Variants of a nanobody designed against Hfq

The target is the bacterial RNA-binding protein Hfq.

Target sequence: MAEKFNLQDRFLNLLRVNRIEVKIYLEGGFQTKGMVKSFDNFTVLLEDGQEQTLVYKHAIKMMVPQKYVKLTNTSGKKED

Starting nanobody, numbered sequentially rather than by an antibody scheme: QVQLQESGGGLVQPGGSLRLSCAASGFTVRSSFMSWVRQAPGKGLEVVSDITGYGGTTYYADSVRGRFTISRDNAKNTLYLQMNSLKPEDTAVYYCAKDVSKTTEVGIKYRGPGTQVTVSS

Modelled complex:
């Protein structure tokens, strides 16, 4: 089975493994900020100190990382 | 020891311009989520603009888009807000803030004492 790369999930995983904070802009003009703790097909779990926010992926307009995210293999893995 | 100090506020006529400055110390502006947040009389807090991280990506509230410009000078560790075409509705205390997580008081942990902007004829 050929699986397409999901750019959003690759980006989220790089944020998570590299511990890069992200600001997320949501539909309706809301925003939230945090570290990506976990995500699945529908949601992203953010943590910001003692606060948790479960963000639904379909509500995300834009994600702005605190620093550059290099789109390479996930941490410690090489490409085939 | 995050320290933020706003300046540049004042009284201005409608249609006028002001440039706010925010001197920062104890952290690096370039590597931080930085915001201008305002509070009008009798109103809640509103994030008017953000500038984020190394890339310098900007965001503006609909109420100010096209009139306000956020910028920074990394060499001076300073954040700016250029405010053009000012309206009476822009009258507020303007705060420079770091790491704003949401538009409530608990989401604005690091801010300066603010600078008053009054737009009146």
């Amino acid at each position: 089975m050929a699986e397409k790369f999901n750019l959003q999930d690759r980006f989220l995983n790089l944020l998570r493994v590299n511990r890069i904070e992200v600001k997320i802009y949501l539909e309706g003009g809301f925003q939230t900020k945090g570290m990506v703790k976990s995500f699945d097909n529908f949601t992203v779990l953010l943590e910001d100190g003692q606060e948790q926010t479960l963000v639904y992926k379909h509500a995300i307009k834009m994600m702005v990382p605190q620093k550059y995210v290099k789109l390479t293999n996930t941490s410690g893995k090489k490409e085939d | 020891q995050v320290q933020l100090q706003e300046s540049g506020g004042g009284l201005v006529q409608p249609g006028g311009s002001l440039r706010l400055s925010c001197a920062a110390s104890g952290f690096t502006v370039r590597s931080s989520f930085m915001s201008w947040v305002r509070q009008a009389p009798g109103k809640g807090l509103e994030v008017v603009s953000d500038i984020t991280g190394y890339g310098g990506t900007t965001y503006y509230a609909d109420s100010v888009r096209g009139r306000f410009t956020i910028s920074r000078d990394n060499a001076k560790n300073t954040l700016y807000l250029q405010m053009n075409s000012l309206k009476p509705e822009d009258t507020a205390v303007y705060y420079c803030a770091k790491d704003v997580s949401k538009t409530t008081e608990v989401g604005i942990k690091y801010r300066g004492p603010g600078t008053q902007v009054t737009v009146s004829s």

All structures and effects on binding described here are computed estimates, and none has been measured.

If the binder takes on D50N, G53S and Y59A, all in CDR2, its engagement with the target will likely be greatly impaired. In the starting design, binder D50 forms a salt bridge with target K23 and hydrogen bonds with target Y25 and Q31, while binder Y59 lies against Y25 and binder G53 grazes target Q66. The candidate has no reliable modelled pose. Losing the charge and the aromatic ring could both matter, but their effects cannot be separated. The starting design remains the parent sequence, which is replaced only when a candidate outranks it.

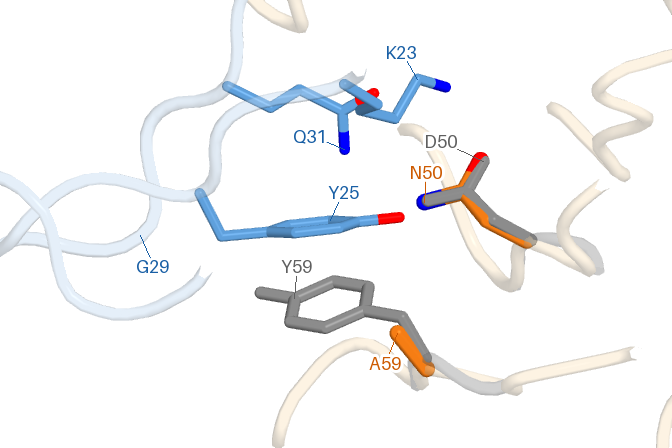
Binder D50N and Y59A overlaid on the parent pose near target K23, Y25 and Q31, with old side chains gray, new ones orange and target residues blue. Each close-up shows one of several predicted models, with close polar atoms joined by dashes; the text goes by what most predictions agree on, which may be fewer bonds.

Carrying V29L in CDR1, T52F in CDR2 and S101T in CDR3, the binder is predicted to bind far more weakly than the parent sequence. Beforehand, binder T52 rests on target V64, binder S101 rests on target K33, and binder V29 makes no lasting contact. The candidate cannot be placed with confidence. A phenyl ring may be too large for the space at position 52, although T52F is not tested alone.

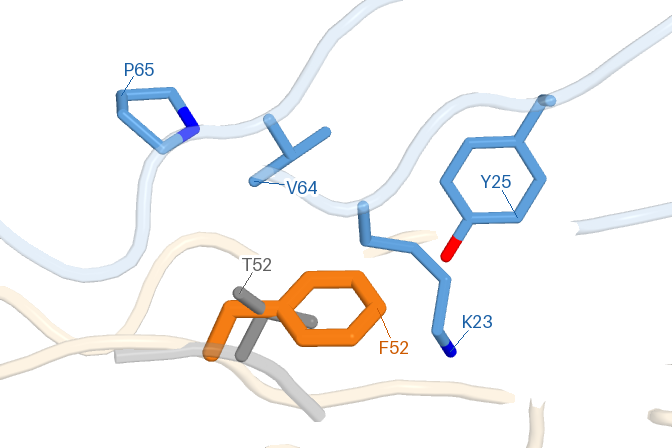
Binder T52F with target K23, Y25, V64 and P65.

Engineered into the parent sequence, F33L in CDR1 and K102Q in CDR3 are expected to loosen binding sharply. Binder F33 normally sits among target E21, V22, K23, K33, P65 and Q66, and binder K102 pairs with target E51. The new contacts are uncertain, but leucine lacks the broad face of the ring and glutamine cannot form a salt bridge, so either mutation could contribute.

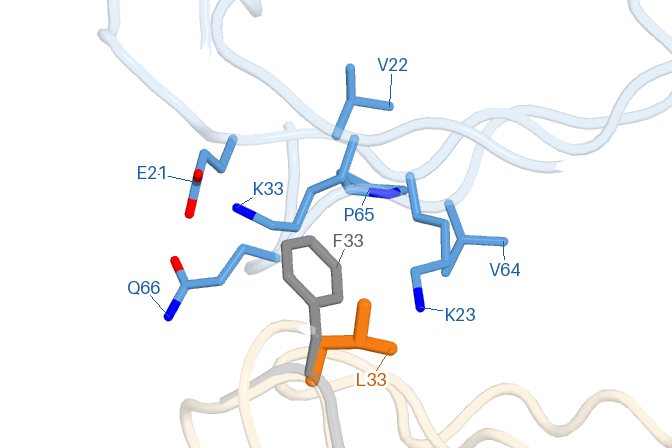
Binder F33L overlaid on the parent pose among target E21, V22, K23, K33, P65 and Q66.

With S32T in CDR1 and G53Q in CDR2, engagement will likely be impaired. Both original residues only brush target Q66, and the candidate yields no dependable pose, so the contacts do not explain the loss. One possibility is that CDR2 needs the small size or backbone freedom of glycine.

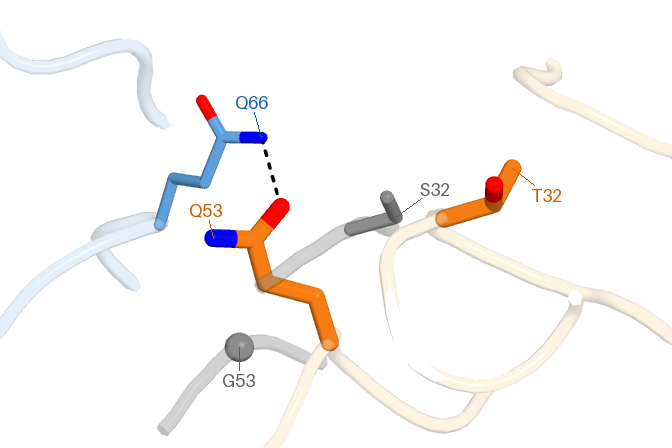
Binder G53Q and S32T beside target Q66.

Carrying S101T and T104P in CDR3, the binder is improved in predicted binding. Binder residue 101 shifts its packing from target K33 to target T32, and binder P104 meets target F30, where threonine made no stable contact. Binder D99 also gains a salt bridge to target K33, and the backbone of binder K102 hydrogen bonds to that of target Q31. Together the mutations appear to settle CDR3 along this target strand, and both enter the parent sequence.

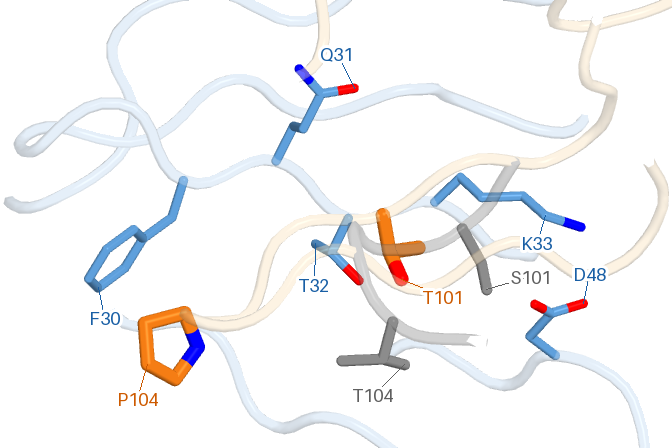
Binder S101T and T104P with target F30, Q31, T32 and K33.

Introduced into this new parent sequence, P104W loosens modelled binding. Despite its size, tryptophan does not maintain the contact that proline makes with target F30. Binder K102 gains packing on target Q31, but binder D99 loses its bridge to target K33 and lies near the like-charged target E21. The rigid proline ring may therefore help to shape the loop.

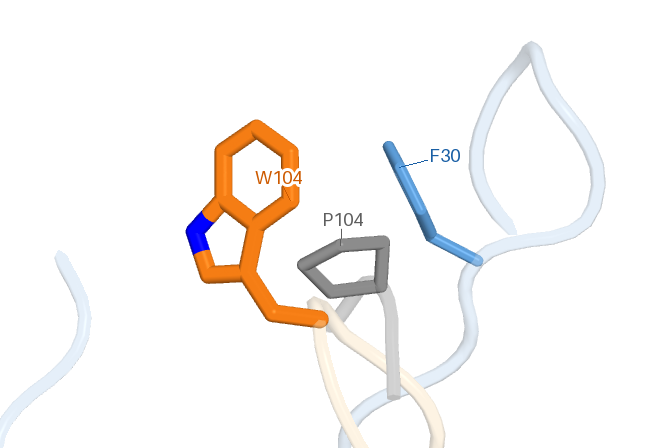
Binder P104W beside target F30.

If the binder takes on T103S in CDR3, its engagement will likely be about the same. Threonine lightly touches target Q31 and T32, and serine makes an equally faint contact with target F30. The lost methyl group seems to contribute little, and the mutation is not retained.

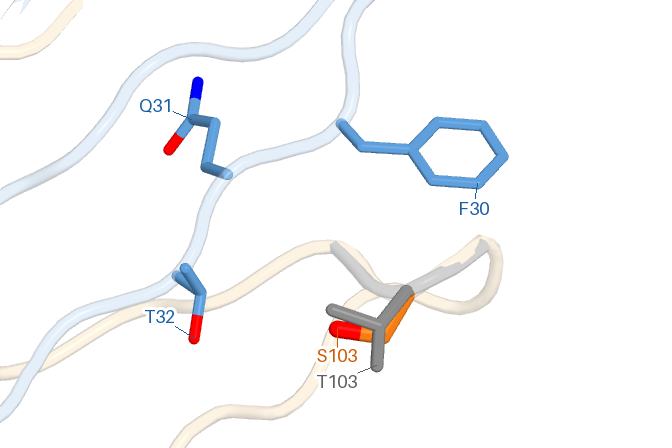
Binder T103S with target F30, Q31 and T32.

Bearing S32T, Y54D and T101K, one in each CDR, the binder is predicted to bind better than the parent sequence. Binder K101 keeps the packing on target T32, extends it to target K33 and forms salt bridges with target D48 and E51, an acidic pair well suited to a long cationic side chain. Binder residue 54 exchanges a backbone hydrogen bond with target Q66 for packing on target K67. Target Q66 instead hydrogen bonds to the backbone of binder G53 and is grazed by binder T32, while binder T52 leaves target V64. All three mutations are carried forward.

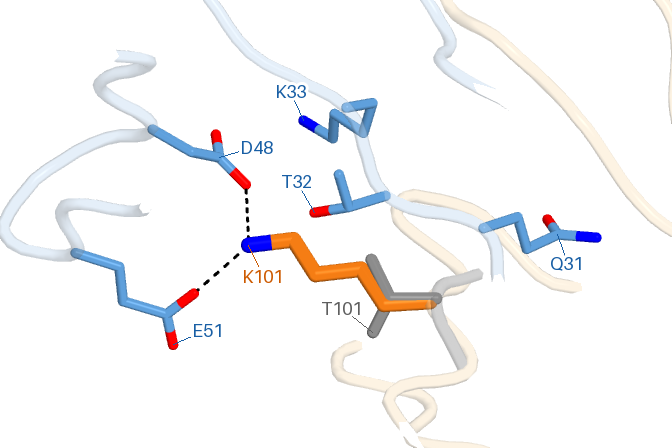
Binder T101K with target T32, K33, D48 and E51.

Made alone in the updated parent sequence, the reversion K101T is computed to weaken binding. Threonine still lies against target T32 but gives up target K33 and the salt bridges to target D48 and E51. This comparison isolates the contribution of the lysine, which is kept, and suggests that its reach and charge are what matter.

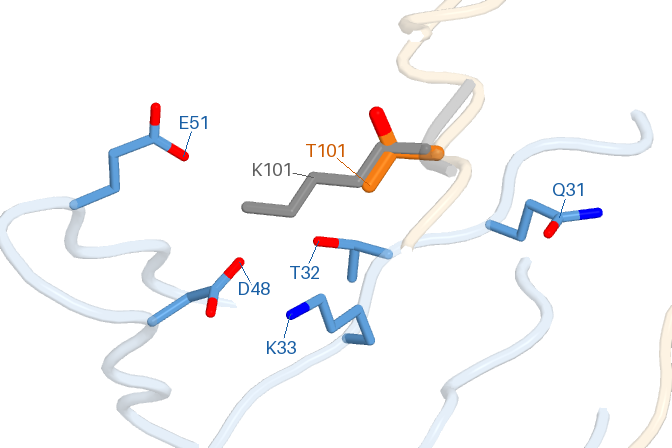
Binder K101T with target T32, K33, D48 and E51.

Should the binder acquire K101S and K102W, its engagement will likely be reduced. Serine hydrogen bonds to target T32 but loses the lysine's salt bridges. Binder W102 preserves the backbone bond with target Q31 and adds packing on target F30, and binder V100 now touches Q31. These additions apparently do not make up for the lost charge pairing.

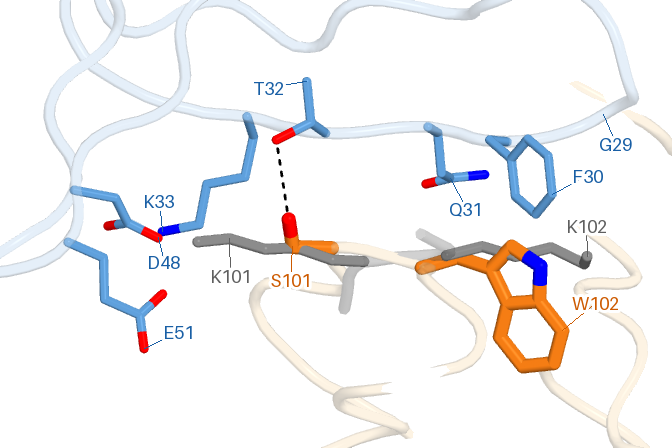
Binder K101S and K102W with target F30, Q31, T32, D48 and E51.

Carrying D50G and G53E, the binder is severely impaired in predicted binding. Glycine at binder position 50 removes the carboxylate that joins target K23, Y25 and Q31. Glutamate adds bulk and charge at binder position 53, whose backbone had bonded to target Q66. No trustworthy pose emerges, and either change could be responsible.

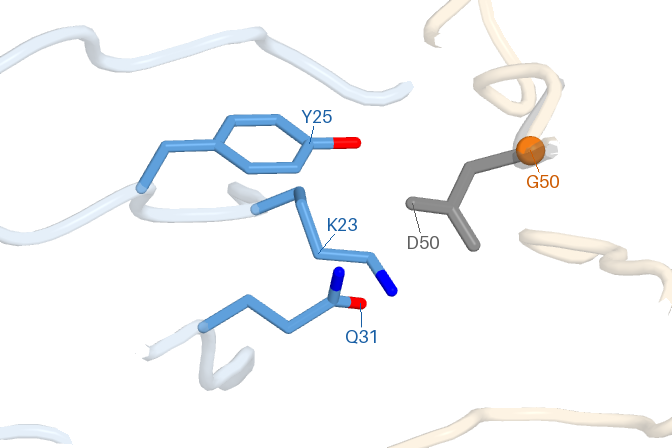
Binder D50G overlaid on the parent pose near target K23, Y25 and Q31.

Engineered into the parent sequence, T103L is expected to leave binding roughly unchanged. Leucine packs against target T32, whereas threonine only skims target Q31 and T32, but the closer contact brings no evident benefit. With serine also neutral, the position appears tolerant, and threonine stays.

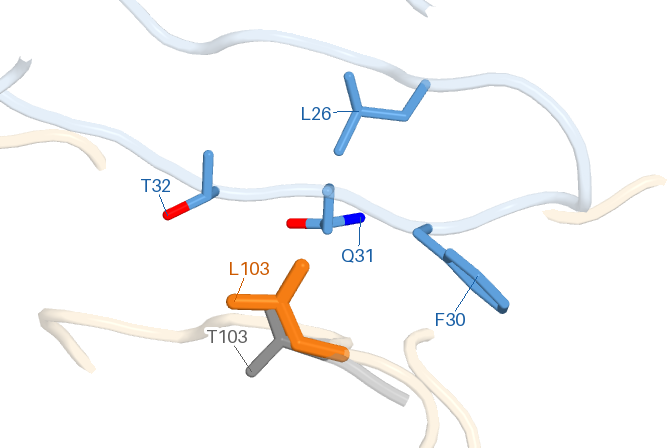
Binder T103L with target L26, F30, Q31 and T32.

If the binder takes on V29L, D54Y and K101T, its engagement will likely be impaired. Binder residue 29 still makes no lasting contact. Binder Y54 trades packing on target K67 for the backbone bond with target Q66, and binder T52 gains contacts with target K23 and V64. However, the salt bridges of binder K101 and D99 disappear, as does the hydrogen bond of binder G53. Because K101T is unfavorable by itself, it may account for the result.

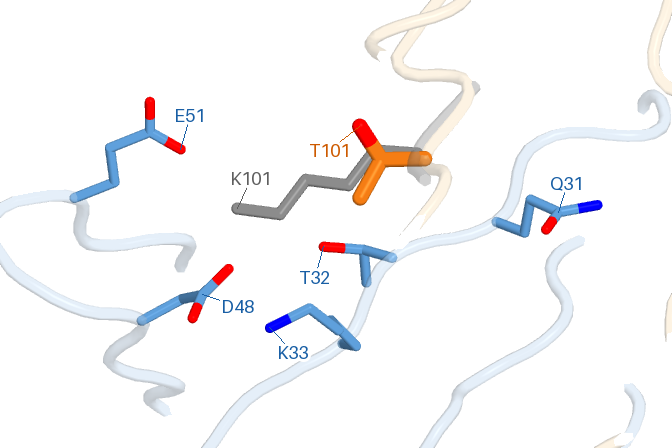
Binder K101T near target Q31, T32, K33, D48 and E51.

With K101Y alone, the binder is predicted to bind much more weakly than the parent sequence. Tyrosine packs against target K33 and hydrogen bonds to target D48, but cannot form the lysine's salt bridges with target D48 and E51. In CDR2, binder D54 gains a hydrogen bond to the backbone of target Y68, and binder G53 loses its bond to target Q66. The penalty exceeds that of threonine, perhaps because the bulky ring also disturbs how the nanobody sits.

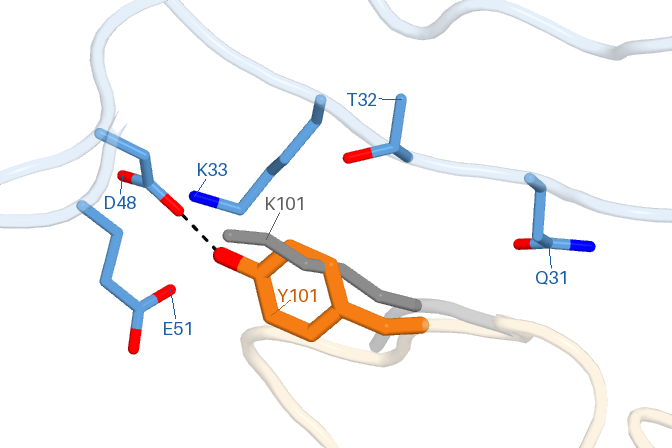
Binder K101Y with target T32, K33, D48 and E51.

Placed in the parent sequence, F33Y and G53L greatly loosen modelled binding. Binder Y33 retains much of the phenylalanine's packing and adds hydrogen bonds to the backbone of target E21, K23, V64 and Q66. Binder L53 leans on target Q66 in place of the glycine's hydrogen bond, and binder T52 regains target V64. These contacts do not readily explain so large a loss. Burying a hydroxyl group may be costly, or leucine may strain CDR2.

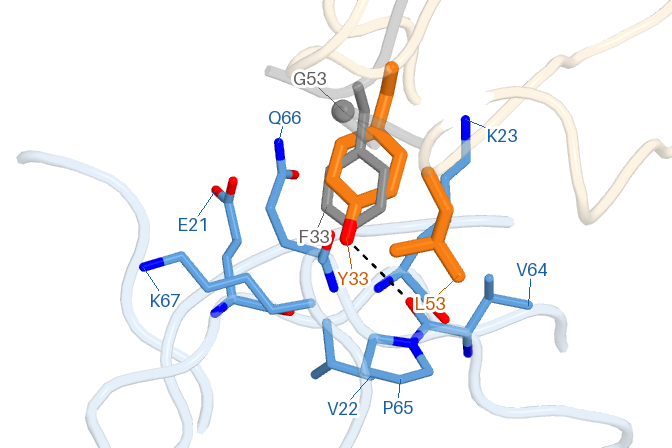
Binder F33Y and G53L with target E21, K23, V64 and Q66.

If the binder takes on D54E in CDR2, its engagement will likely be enhanced. Glutamate keeps the packing on target K67 and restores the backbone-to-backbone bond with target Q66, while binder T52 settles against target K23 and V64. The salt bridge from binder D50 to target K23 and the bond from binder G53 to target Q66 are lost. The extra methylene plausibly lets the acid stay beside the target lysine while the backbones pair. E54 enters the parent sequence.

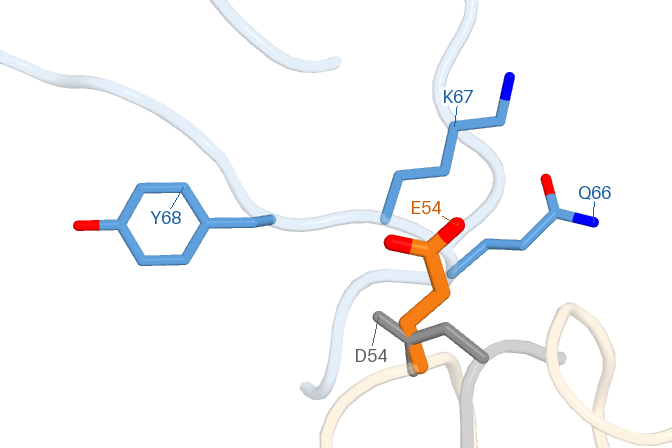
Binder D54E with target Q66, K67 and Y68.

Carrying D50H in CDR2 and V100Y in CDR3, the binder is expected to bind far less well than this parent sequence. Before mutation, binder D50 hydrogen bonds to target Y25 and Q31, and the backbone of binder V100 bonds to target K23. The candidate has no well-defined pose. Both replacements are larger and might crowd these polar contacts, but neither is tested separately and neither is kept.

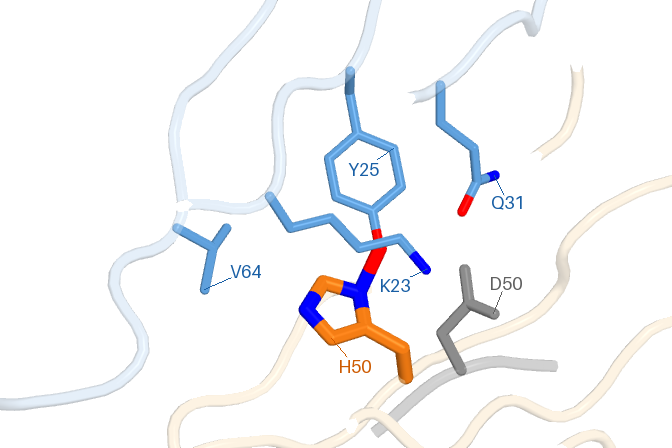
Binder D50H with target K23, Y25, Q31 and V64.

The best design overall is the D54E candidate, which differs from the start by S32T, Y54E, S101K and T104P. It ranks far above the start in predicted binding, and its interface is modelled with confidence.

Final nanobody: QVQLQESGGGLVQPGGSLRLSCAASGFTVRSTFMSWVRQAPGKGLEVVSDITGEGGTTYYADSVRGRFTISRDNAKNTLYLQMNSLKPEDTAVYYCAKDVKKTPEVGIKYRGPGTQVTVSS

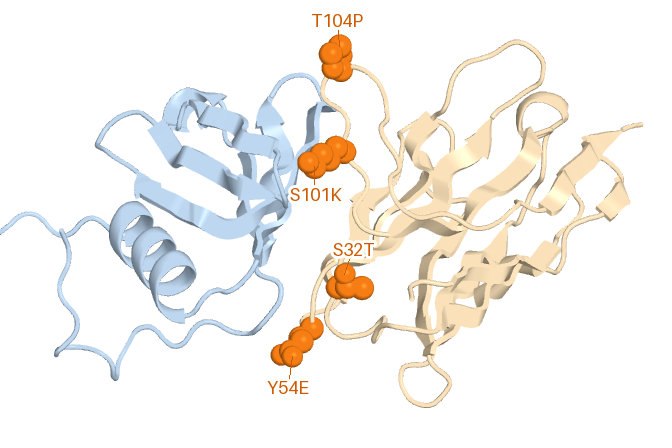
The whole final complex, with the target pale blue, the binder pale orange and the side chains that differ from the start as orange spheres.

Against this surface of Hfq, the predictions most clearly favor a long, positively charged side chain at binder position 101, where lysine reaches target D48 and E51 and both threonine and tyrosine do worse. They prefer proline to tryptophan at binder position 104, against target F30, and glutamate to aspartate at binder position 54, beside target K67. Backbone hydrogen bonds support the interface, from binder S31 and E54 to target Q66, from binder V100 to target K23 and from binder K102 to target Q31. Binder D99 supplies an acid for target K33, whereas binder position 103 accepts threonine, serine or leucine.

The predictions also favor keeping the binder's aromatic F33 among target E21, V22, K23, K33 and Q66, its hydrogen-bonding D50 at target Y25 and Q31, its Y59 on target Y25, its compact T52 and T57 on target V64, and its glycine at position 53. This advice is less certain, because T57 is never varied and the others change only in combination. The changes to avoid are those that remove the charge at binder position 101 and, more tentatively, those that replace binder F33 or D50 or add bulk at binder positions 52, 53 and 100.